# A nanobody against a cyanobacterial PIN domain

A tryptophan on one helix of the target, a PIN domain-containing protein from Cyanobacteriota, sat ringed by side chains of the starting nanobody. The site extended over a mostly hydrophobic helical surface with charged residues along its edge.

Target: MKVVLDTNIFISGWLWDGRPDQILKLGEIGEINVCASEELLTELAITLSQKKFKLKLQSWGFEVHNLMDGIRNSVEIYSIPKRYFPELRDPNDGIILATAIASQADYIITGDRDLLTLENYENIPILTAIDFLNIYFPGI

Starting nanobody: QVQLQESGGGLVQAGGSLRLSCAASGNGYSISNAGWYRQAPGKEREFVAAILPFGSTEYADSVKGRFTISRDNAKNTVYLQMNSLKPEDTAVYYCASAFGSYWGQGTQVTVSS

Backbone model:
Amino acid sequence: MKVVLDTNIFISGWLWDGRPDQILKLGEIGEINVCASEELLTELAITLSQKKFKLKLQSWGFEVHNLMDGIRNSVEIYSIPKRYFPELRDPNDGIILATAIASQADYIITGDRDLLTLENYENIPILTAIDFLNIYFPGI
Amino acid sequence: QVQLQESGGGLVQAGGSLRLSCAASGNGYSISNAGWYRQAPGKEREFVAAILPFGSTEYADSVKGRFTISRDNAKNTVYLQMNSLKPEDTAVYYCASAFGSYWGQGTQVTVSS
Repeated sequence: MKVVLDTNIFISGWLWDGRPDQILKLGEIGEINVCASEELLTELAITLSQKKFKLKLQSWGFEVHNLMDGIRNSVEIYSIPKRYFPELRDPNDGIILATAIASQADYIITGDRDLLTLENYENIPILTAIDFLNIYFPGI
Repeated sequence: QVQLQESGGGLVQAGGSLRLSCAASGNGYSISNAGWYRQAPGKEREFVAAILPFGSTEYADSVKGRFTISRDNAKNTVYLQMNSLKPEDTAVYYCASAFGSYWGQGTQVTVSS
């Protein structure tokens, strides 16, 4: 099962209590195949480098590069074409959709309301972490 | 009510080993992000080790090469393997998860010379 995770799913899963951390654990043990692109990973690294996130990581001895190295060793990285997504208010959401199409993902997992209101894109369902886990991993 | 329960502390001679356990329970909580901290009498609590998803682990310089953090997802438990123990490792050891949202009550480790 191939999934693309919105950058906020990674951040929430690393830094806060909630269902996104269970998504990251499933990816770590290979129960789901997490797919990414260089553009997605670049956005993630930039966001993690914001002071509030960086300080939280540092309080447990981590730097941003430690997390980025771990992700690069654990996810499948795909090349994405430049695409225009007129449906989207935020062009960074286009990176998520393009990554999902390029990887032939089975699901997109996000908390972003703009993406969730699409319900699917090119037959790729868009789900919250909670809904995905309840449907496919109900014992977690 | 999420609970973290530490165990495995005790008295050990210098050069010995102990394995601490931190078992999570309550509300269907599955431990993922975890850390160990310690506090000696009259000192501030200090970071010891942490584990994050995707195999990321970090250690305080004072314990690198001697301590190993690990997680057993099936048992919902985090471990701290402590080898080559020194008297300066004497402290109450605390398990924390979700970047300090949940804390255990602590387990005493005493290393005699």

Every structure and outcome here was computed, and none was measured in an assay. Residues are numbered sequentially along each chain, without an antibody numbering scheme. Each mutant was built on and compared with the template, the best design up to that point.

## G55H

The binder's Gly55, in CDR2, hydrogen-bonded through its backbone to target Glu28. G55H yielded a binder predicted to grip the target about as firmly as the template, and it was not kept. Histidine preserved that bond and leaned against Glu28, but small gains and losses elsewhere may have cancelled out.

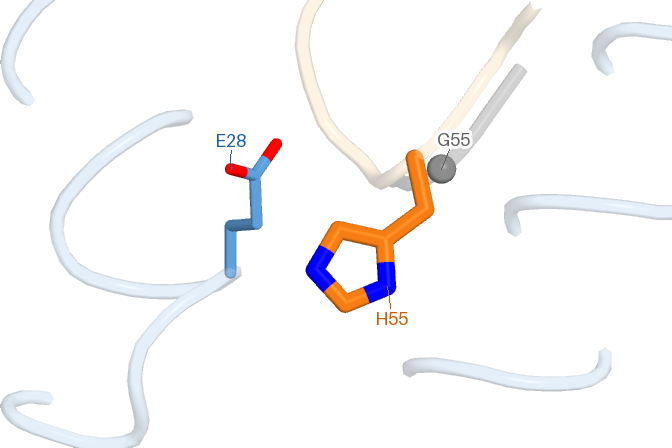
G55H beside Glu28, with the old side chain gray, the new one orange and target residues blue, as in all close-ups. Dashes in these pictures mark polar contacts in a single prediction; some don't hold up in repeat predictions, and the text doesn't count them.

## S30T

Ser30, in the binder's CDR1, hydrogen-bonded to target Gln22 and Lys25. Against the target, S30T made for a worse binder in the prediction and was dropped. Threonine held Lys25 but lost Gln22, perhaps because its branched side chain shifted the loop.

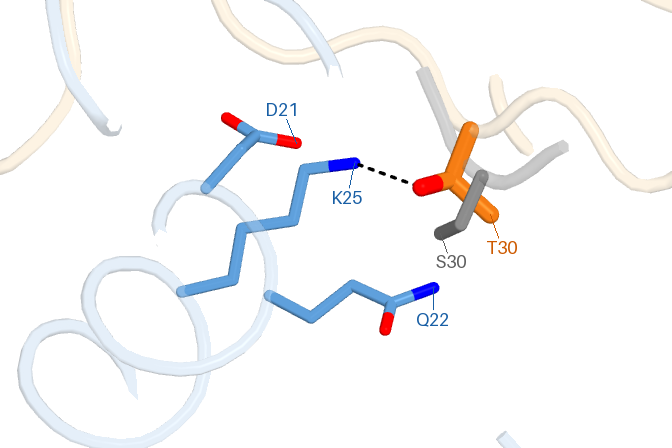
S30T with target Asp21, Gln22 and Lys25.

## L52A and S56R

In the binder's CDR2, Leu52 lay against target Trp14, Phe62 and Leu67, while Ser56 grazed Phe62, Asn66 and Leu67. With L52A and S56R, predicted binding fell far below the template's, and both were discarded. The mutant could not be placed reliably on the target. Alanine may have left a hydrophobic cavity, or arginine may have crowded the patch.

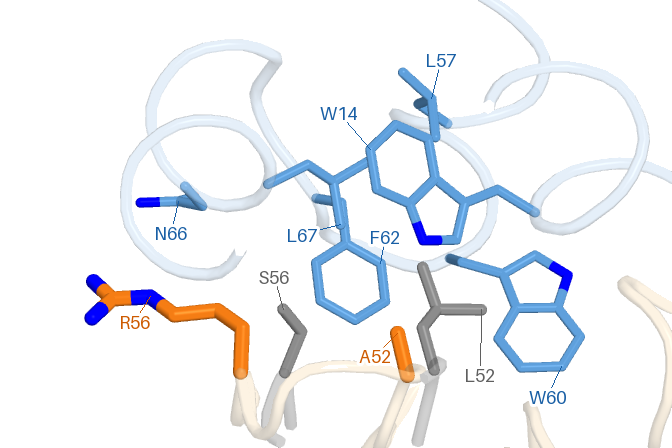
L52A and S56R with target Trp14, Trp60, Phe62, Asn66 and Leu67.

## I31L and P53Y

The binder's Ile31 (CDR1) made a backbone hydrogen bond to target Lys25, and its Pro53 (CDR2) rested on Trp14 and Leu24. Together, I31L and P53Y gave a binder expected to hold less firmly, so the template stayed. Tyrosine extended its reach to Lys25 and Glu28, but leucine made no lasting contact and binder Ser32 came away from the target. CDR1 may have been displaced, though by which substitution was unclear.

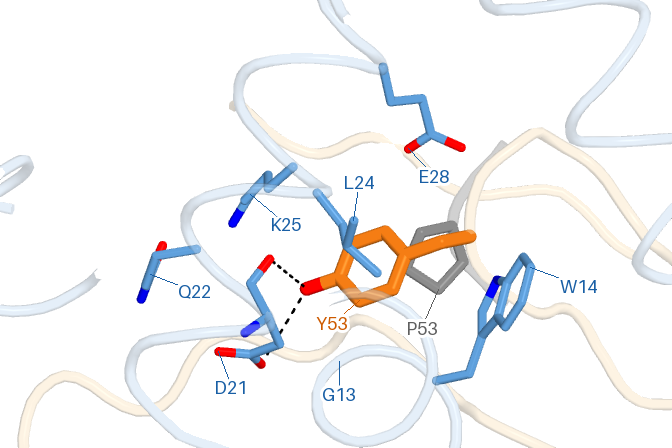
P53Y with target Trp14, Asp21, Leu24, Lys25 and Glu28.

## E58Q and A96I

The binder's Glu58 (CDR2) lay against target Gly61 and Phe62, and its Ala96 (CDR3) only brushed Trp60. E58Q with A96I made for a better modelled binder, which became the template. Glutamine kept the old contacts and added a hydrogen bond to target Asn66, while isoleucine settled against Trp60. Removing a charge beside an aromatic ring and filling a hydrophobic gap could each have helped.

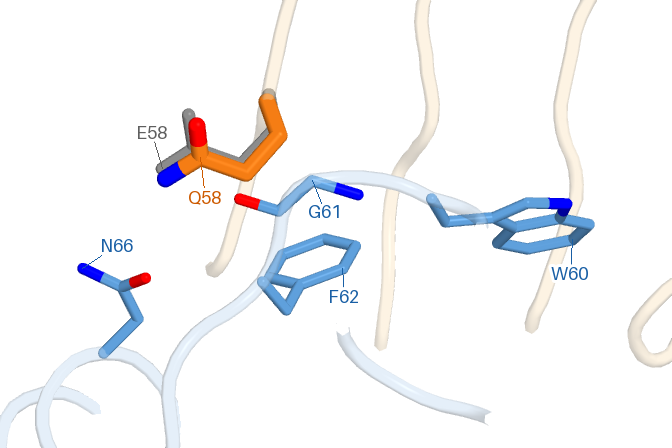
E58Q with target Trp60, Gly61, Phe62 and Asn66.

## S101K

Ser101, in the binder's CDR3, had no consistent contact with the target. With S101K, predicted binding went up, and the lysine was carried forward. It formed a salt bridge with Asp17 in a target loop, probably supplying both the reach and the positive charge that serine lacked.

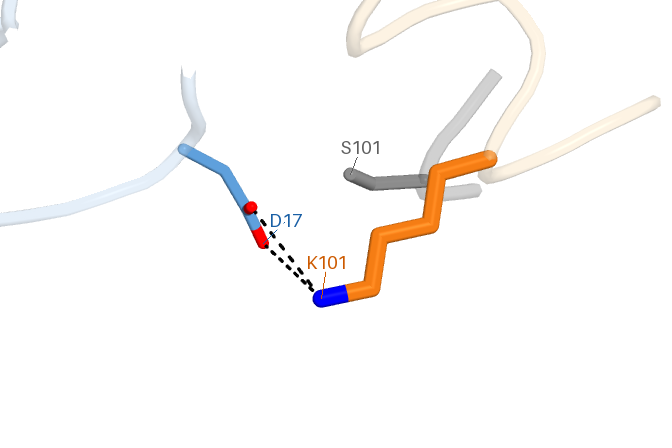
S101K with target Asp17.

## I96Y

The binder's Ile96 sat against target Trp60. I96Y yielded a binder computed to grip far less firmly, and isoleucine stayed. Tyrosine found no stable contact, the nanobody shifted, and CDR1 lost contacts with target Trp14, Asp17 and Asp21. The ring was probably too large for the space beside Trp60.

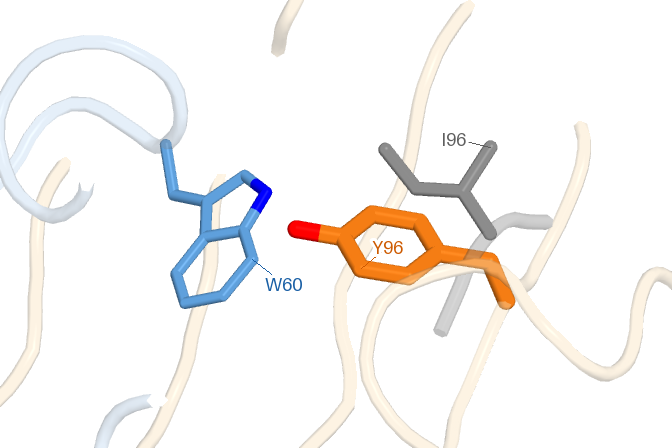
I96Y with target Trp60.

## P53H

In the template, binder Pro53 touched target Trp14 and Leu24, with a backbone hydrogen bond to Trp14. P53H made for a better predicted binder and entered the template. Histidine lay against target Trp14, Asp21, Leu24 and Lys25 and hydrogen-bonded to Asp21 and Glu28, while binder Asn33 gained a bond to the backbone of target Gly13. A compact ring able to donate hydrogen bonds appeared to suit this partly hydrophobic, partly acidic spot.

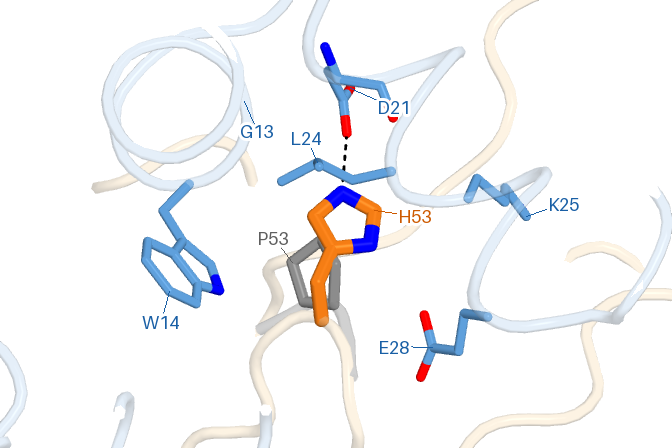
P53H with target Trp14, Asp21, Leu24, Lys25 and Glu28.

## N33D

Asn33, in the binder's CDR1, hydrogen-bonded to the backbone of target Gly13 and Trp14. With N33D, modelled binding dropped sharply, and the mutant was set aside. Those bonds vanished, and the new negative charge sat close to target Asp21. Aspartate matches asparagine in shape but cannot donate to backbone carbonyls, which, together with repulsion, likely explained the loss.

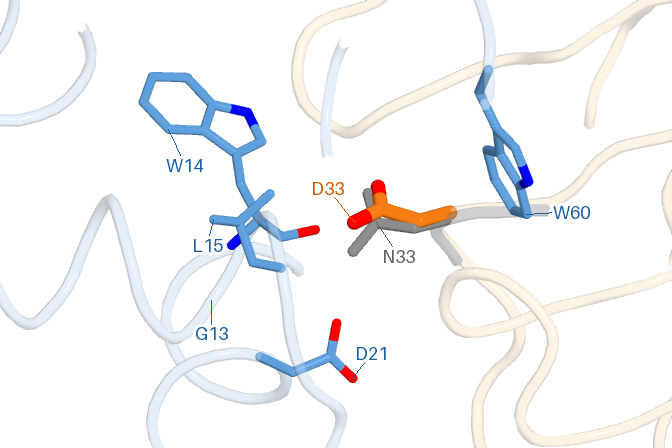
N33D with target Gly13, Trp14 and Asp21.

## I31M

The binder's Ile31 still bonded to target Lys25 through its backbone. I31M gave a binder expected to hold about as firmly as the template, which remained unchanged. Methionine only skimmed Lys25, suggesting that the bond mattered little and that its loss alone would not explain the earlier result for I31L with P53Y.

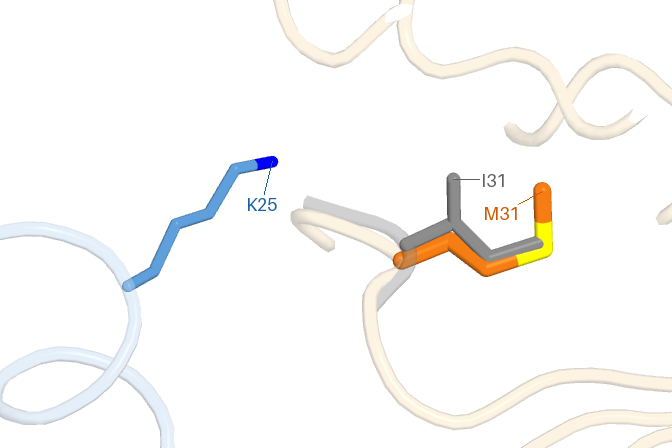
I31M with target Lys25.

## K101G

The binder's Lys101 lay along target Asp17 and formed a salt bridge with it. K101G made for a worse binder in the model and was not adopted. Glycine, like the original serine, made no persistent contact, supporting the idea that the charge pair contributed.

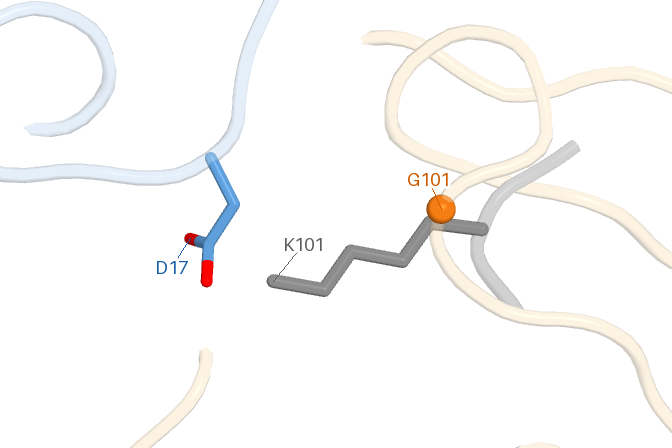
K101G with target Asp17.

## F99L

Phe99, in the binder's CDR3, nestled among target Leu15, Lys56, Leu57 and Trp60. With F99L, computed binding fell steeply, so phenylalanine was retained. Leucine kept the other contacts but no longer reached Leu57. Hydrophobicity alone seemed insufficient in a pocket that probably needed a broad, flat ring.

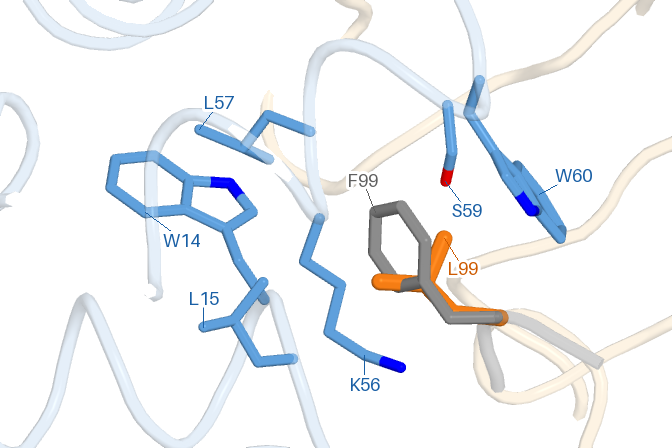
F99L with target Leu15, Lys56, Leu57 and Trp60.

## I96V

The binder's Ile96 bordered target Trp60. I96V yielded a binder predicted to grip about as firmly, and the template kept isoleucine. Valine still met Trp60, so a slightly shorter branched side chain apparently sufficed.

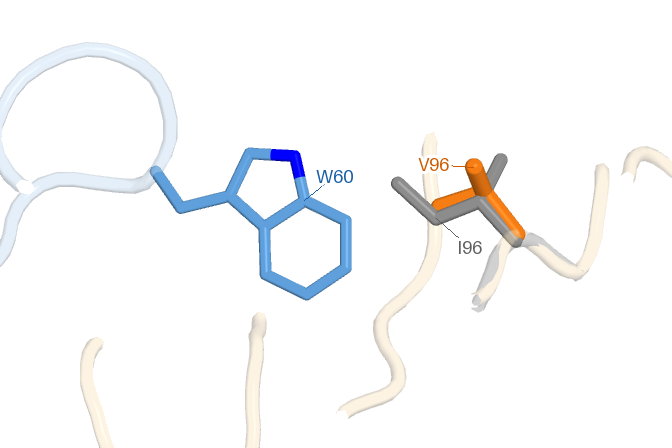
I96V with target Trp60.

## F54D

Phe54, in the binder's CDR2, contacted target Phe10, Trp14, Leu24, Glu28, Gly70, Ile71 and Ser74. F54D made for a far worse predicted binder and was discarded. No dependable binding arrangement emerged. Aspartate probably left this largely hydrophobic pocket unfilled while bringing a like charge near Glu28.

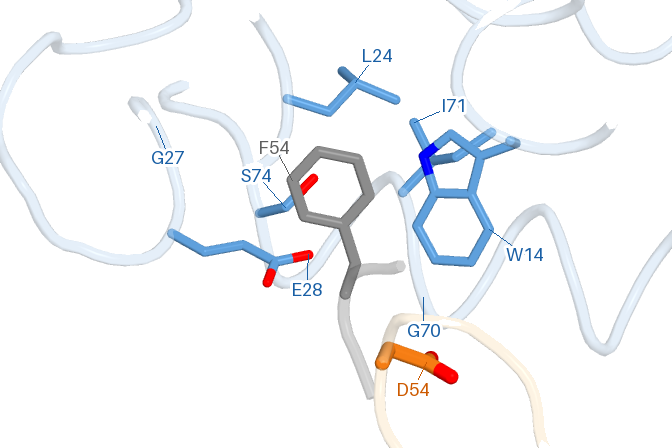
F54D with target Trp14, Leu24, Glu28, Ile71 and Ser74.

## H53N and S56M

The binder's His53 bridged target Asp21 and Glu28, and its Ser56 touched Phe62 and bonded to the backbone of Asn66. With H53N and S56M, expected binding went down, and neither was kept. Asparagine held Asp21 but lost Lys25 and Glu28. Methionine traded serine's contacts for Trp14, Leu67 and Gly70, and binder Phe54 lost part of its packing. Either the missing hydrogen bonds or crowding of Phe54 could have been responsible.

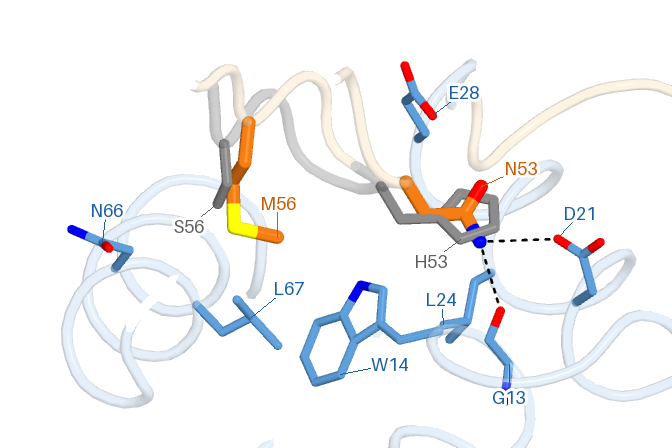
H53N and S56M with target Trp14, Asp21, Glu28, Asn66 and Leu67.

## S32F and F99N

The binder's Ser32 (CDR1) hydrogen-bonded to target Asp21, and its Phe99 filled the pocket beside Trp60. S32F with F99N gave a binder modelled to hold far less firmly, leaving the template in place. The new phenylalanine exchanged the Asp21 bond for contact with Lys25 and Glu28, and asparagine made only glancing contacts. Given F99L, losing the ring at 99 was a plausible cause, though S32F may have contributed.

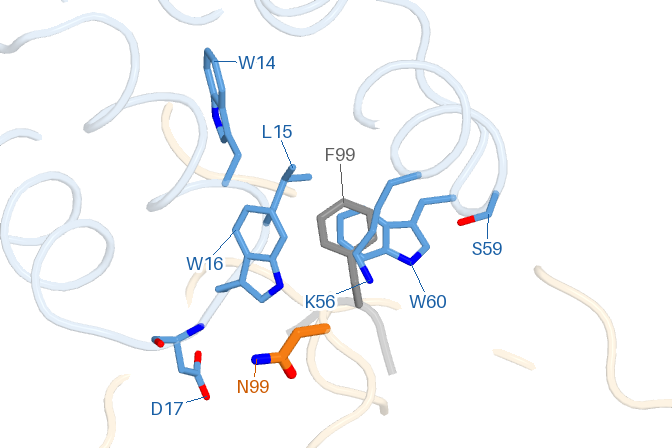
F99N with target Leu15, Trp16, Asp17 and Trp60.

## I96H

The binder's Ile96 offered target Trp60 a nonpolar surface. I96H made for a worse computed binder and was not retained. Histidine still touched Trp60, so the contacts did not explain the drop. A polar ring may have fitted less well than isoleucine or valine.

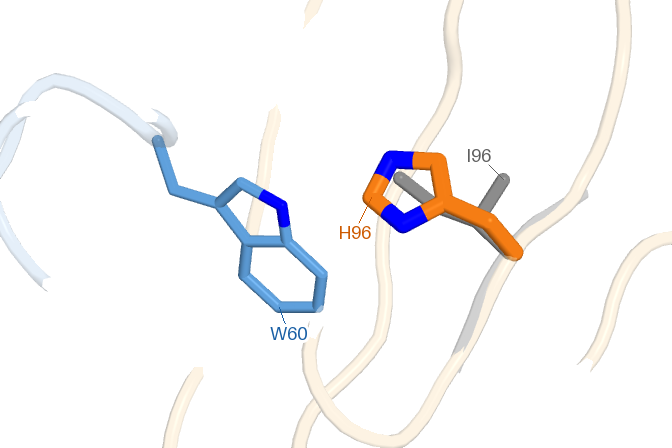
I96H with target Trp60.

## The resulting design

The best design carried P53H, E58Q, A96I and S101K. It was predicted to bind far better than the starting nanobody, with a confidently modelled interface.

Final nanobody: QVQLQESGGGLVQAGGSLRLSCAASGNGYSISNAGWYRQAPGKEREFVAAILHFGSTQYADSVKGRFTISRDNAKNTVYLQMNSLKPEDTAVYYCISAFGKYWGQGTQVTVSS

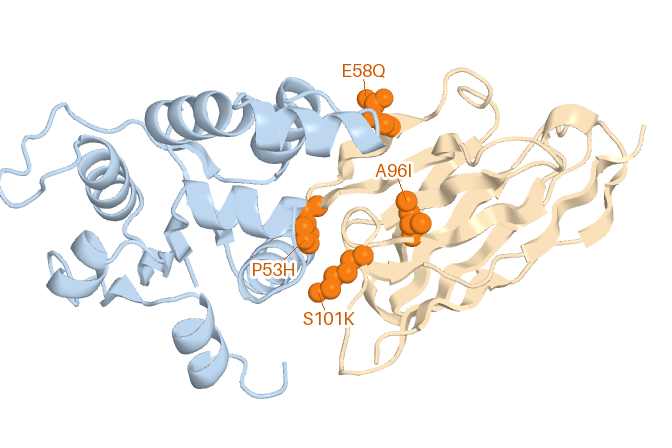
The final complex, with the target pale blue, the binder pale orange and side chains that differ from the start as orange spheres.

## What the target wants

The predictions favored aromatic anchors at binder positions 54 and 99, with phenylalanine filling the pockets by target Leu24 and Trp60. They favored a modest, branched hydrophobic residue at binder position 96, either isoleucine or valine. Binder Leu52, Ser56 and Gln58 covered the area around target Phe62, although none was tested alone.

On the polar side, the predictions favored hydrogen-bond donors and positive charge: binder Asn33 at the backbone of target Gly13 and Trp14, His53 between Asp21 and Glu28, and Lys101 at Asp17. Serine was preferred to threonine at binder position 30, while 31 and 55 tolerated methionine and histidine, respectively, without gain.

The changes to avoid, by these predictions, were aspartate at binder position 33 or 54, rings at 96, a smaller side chain at 99 and loss of the lysine at 101.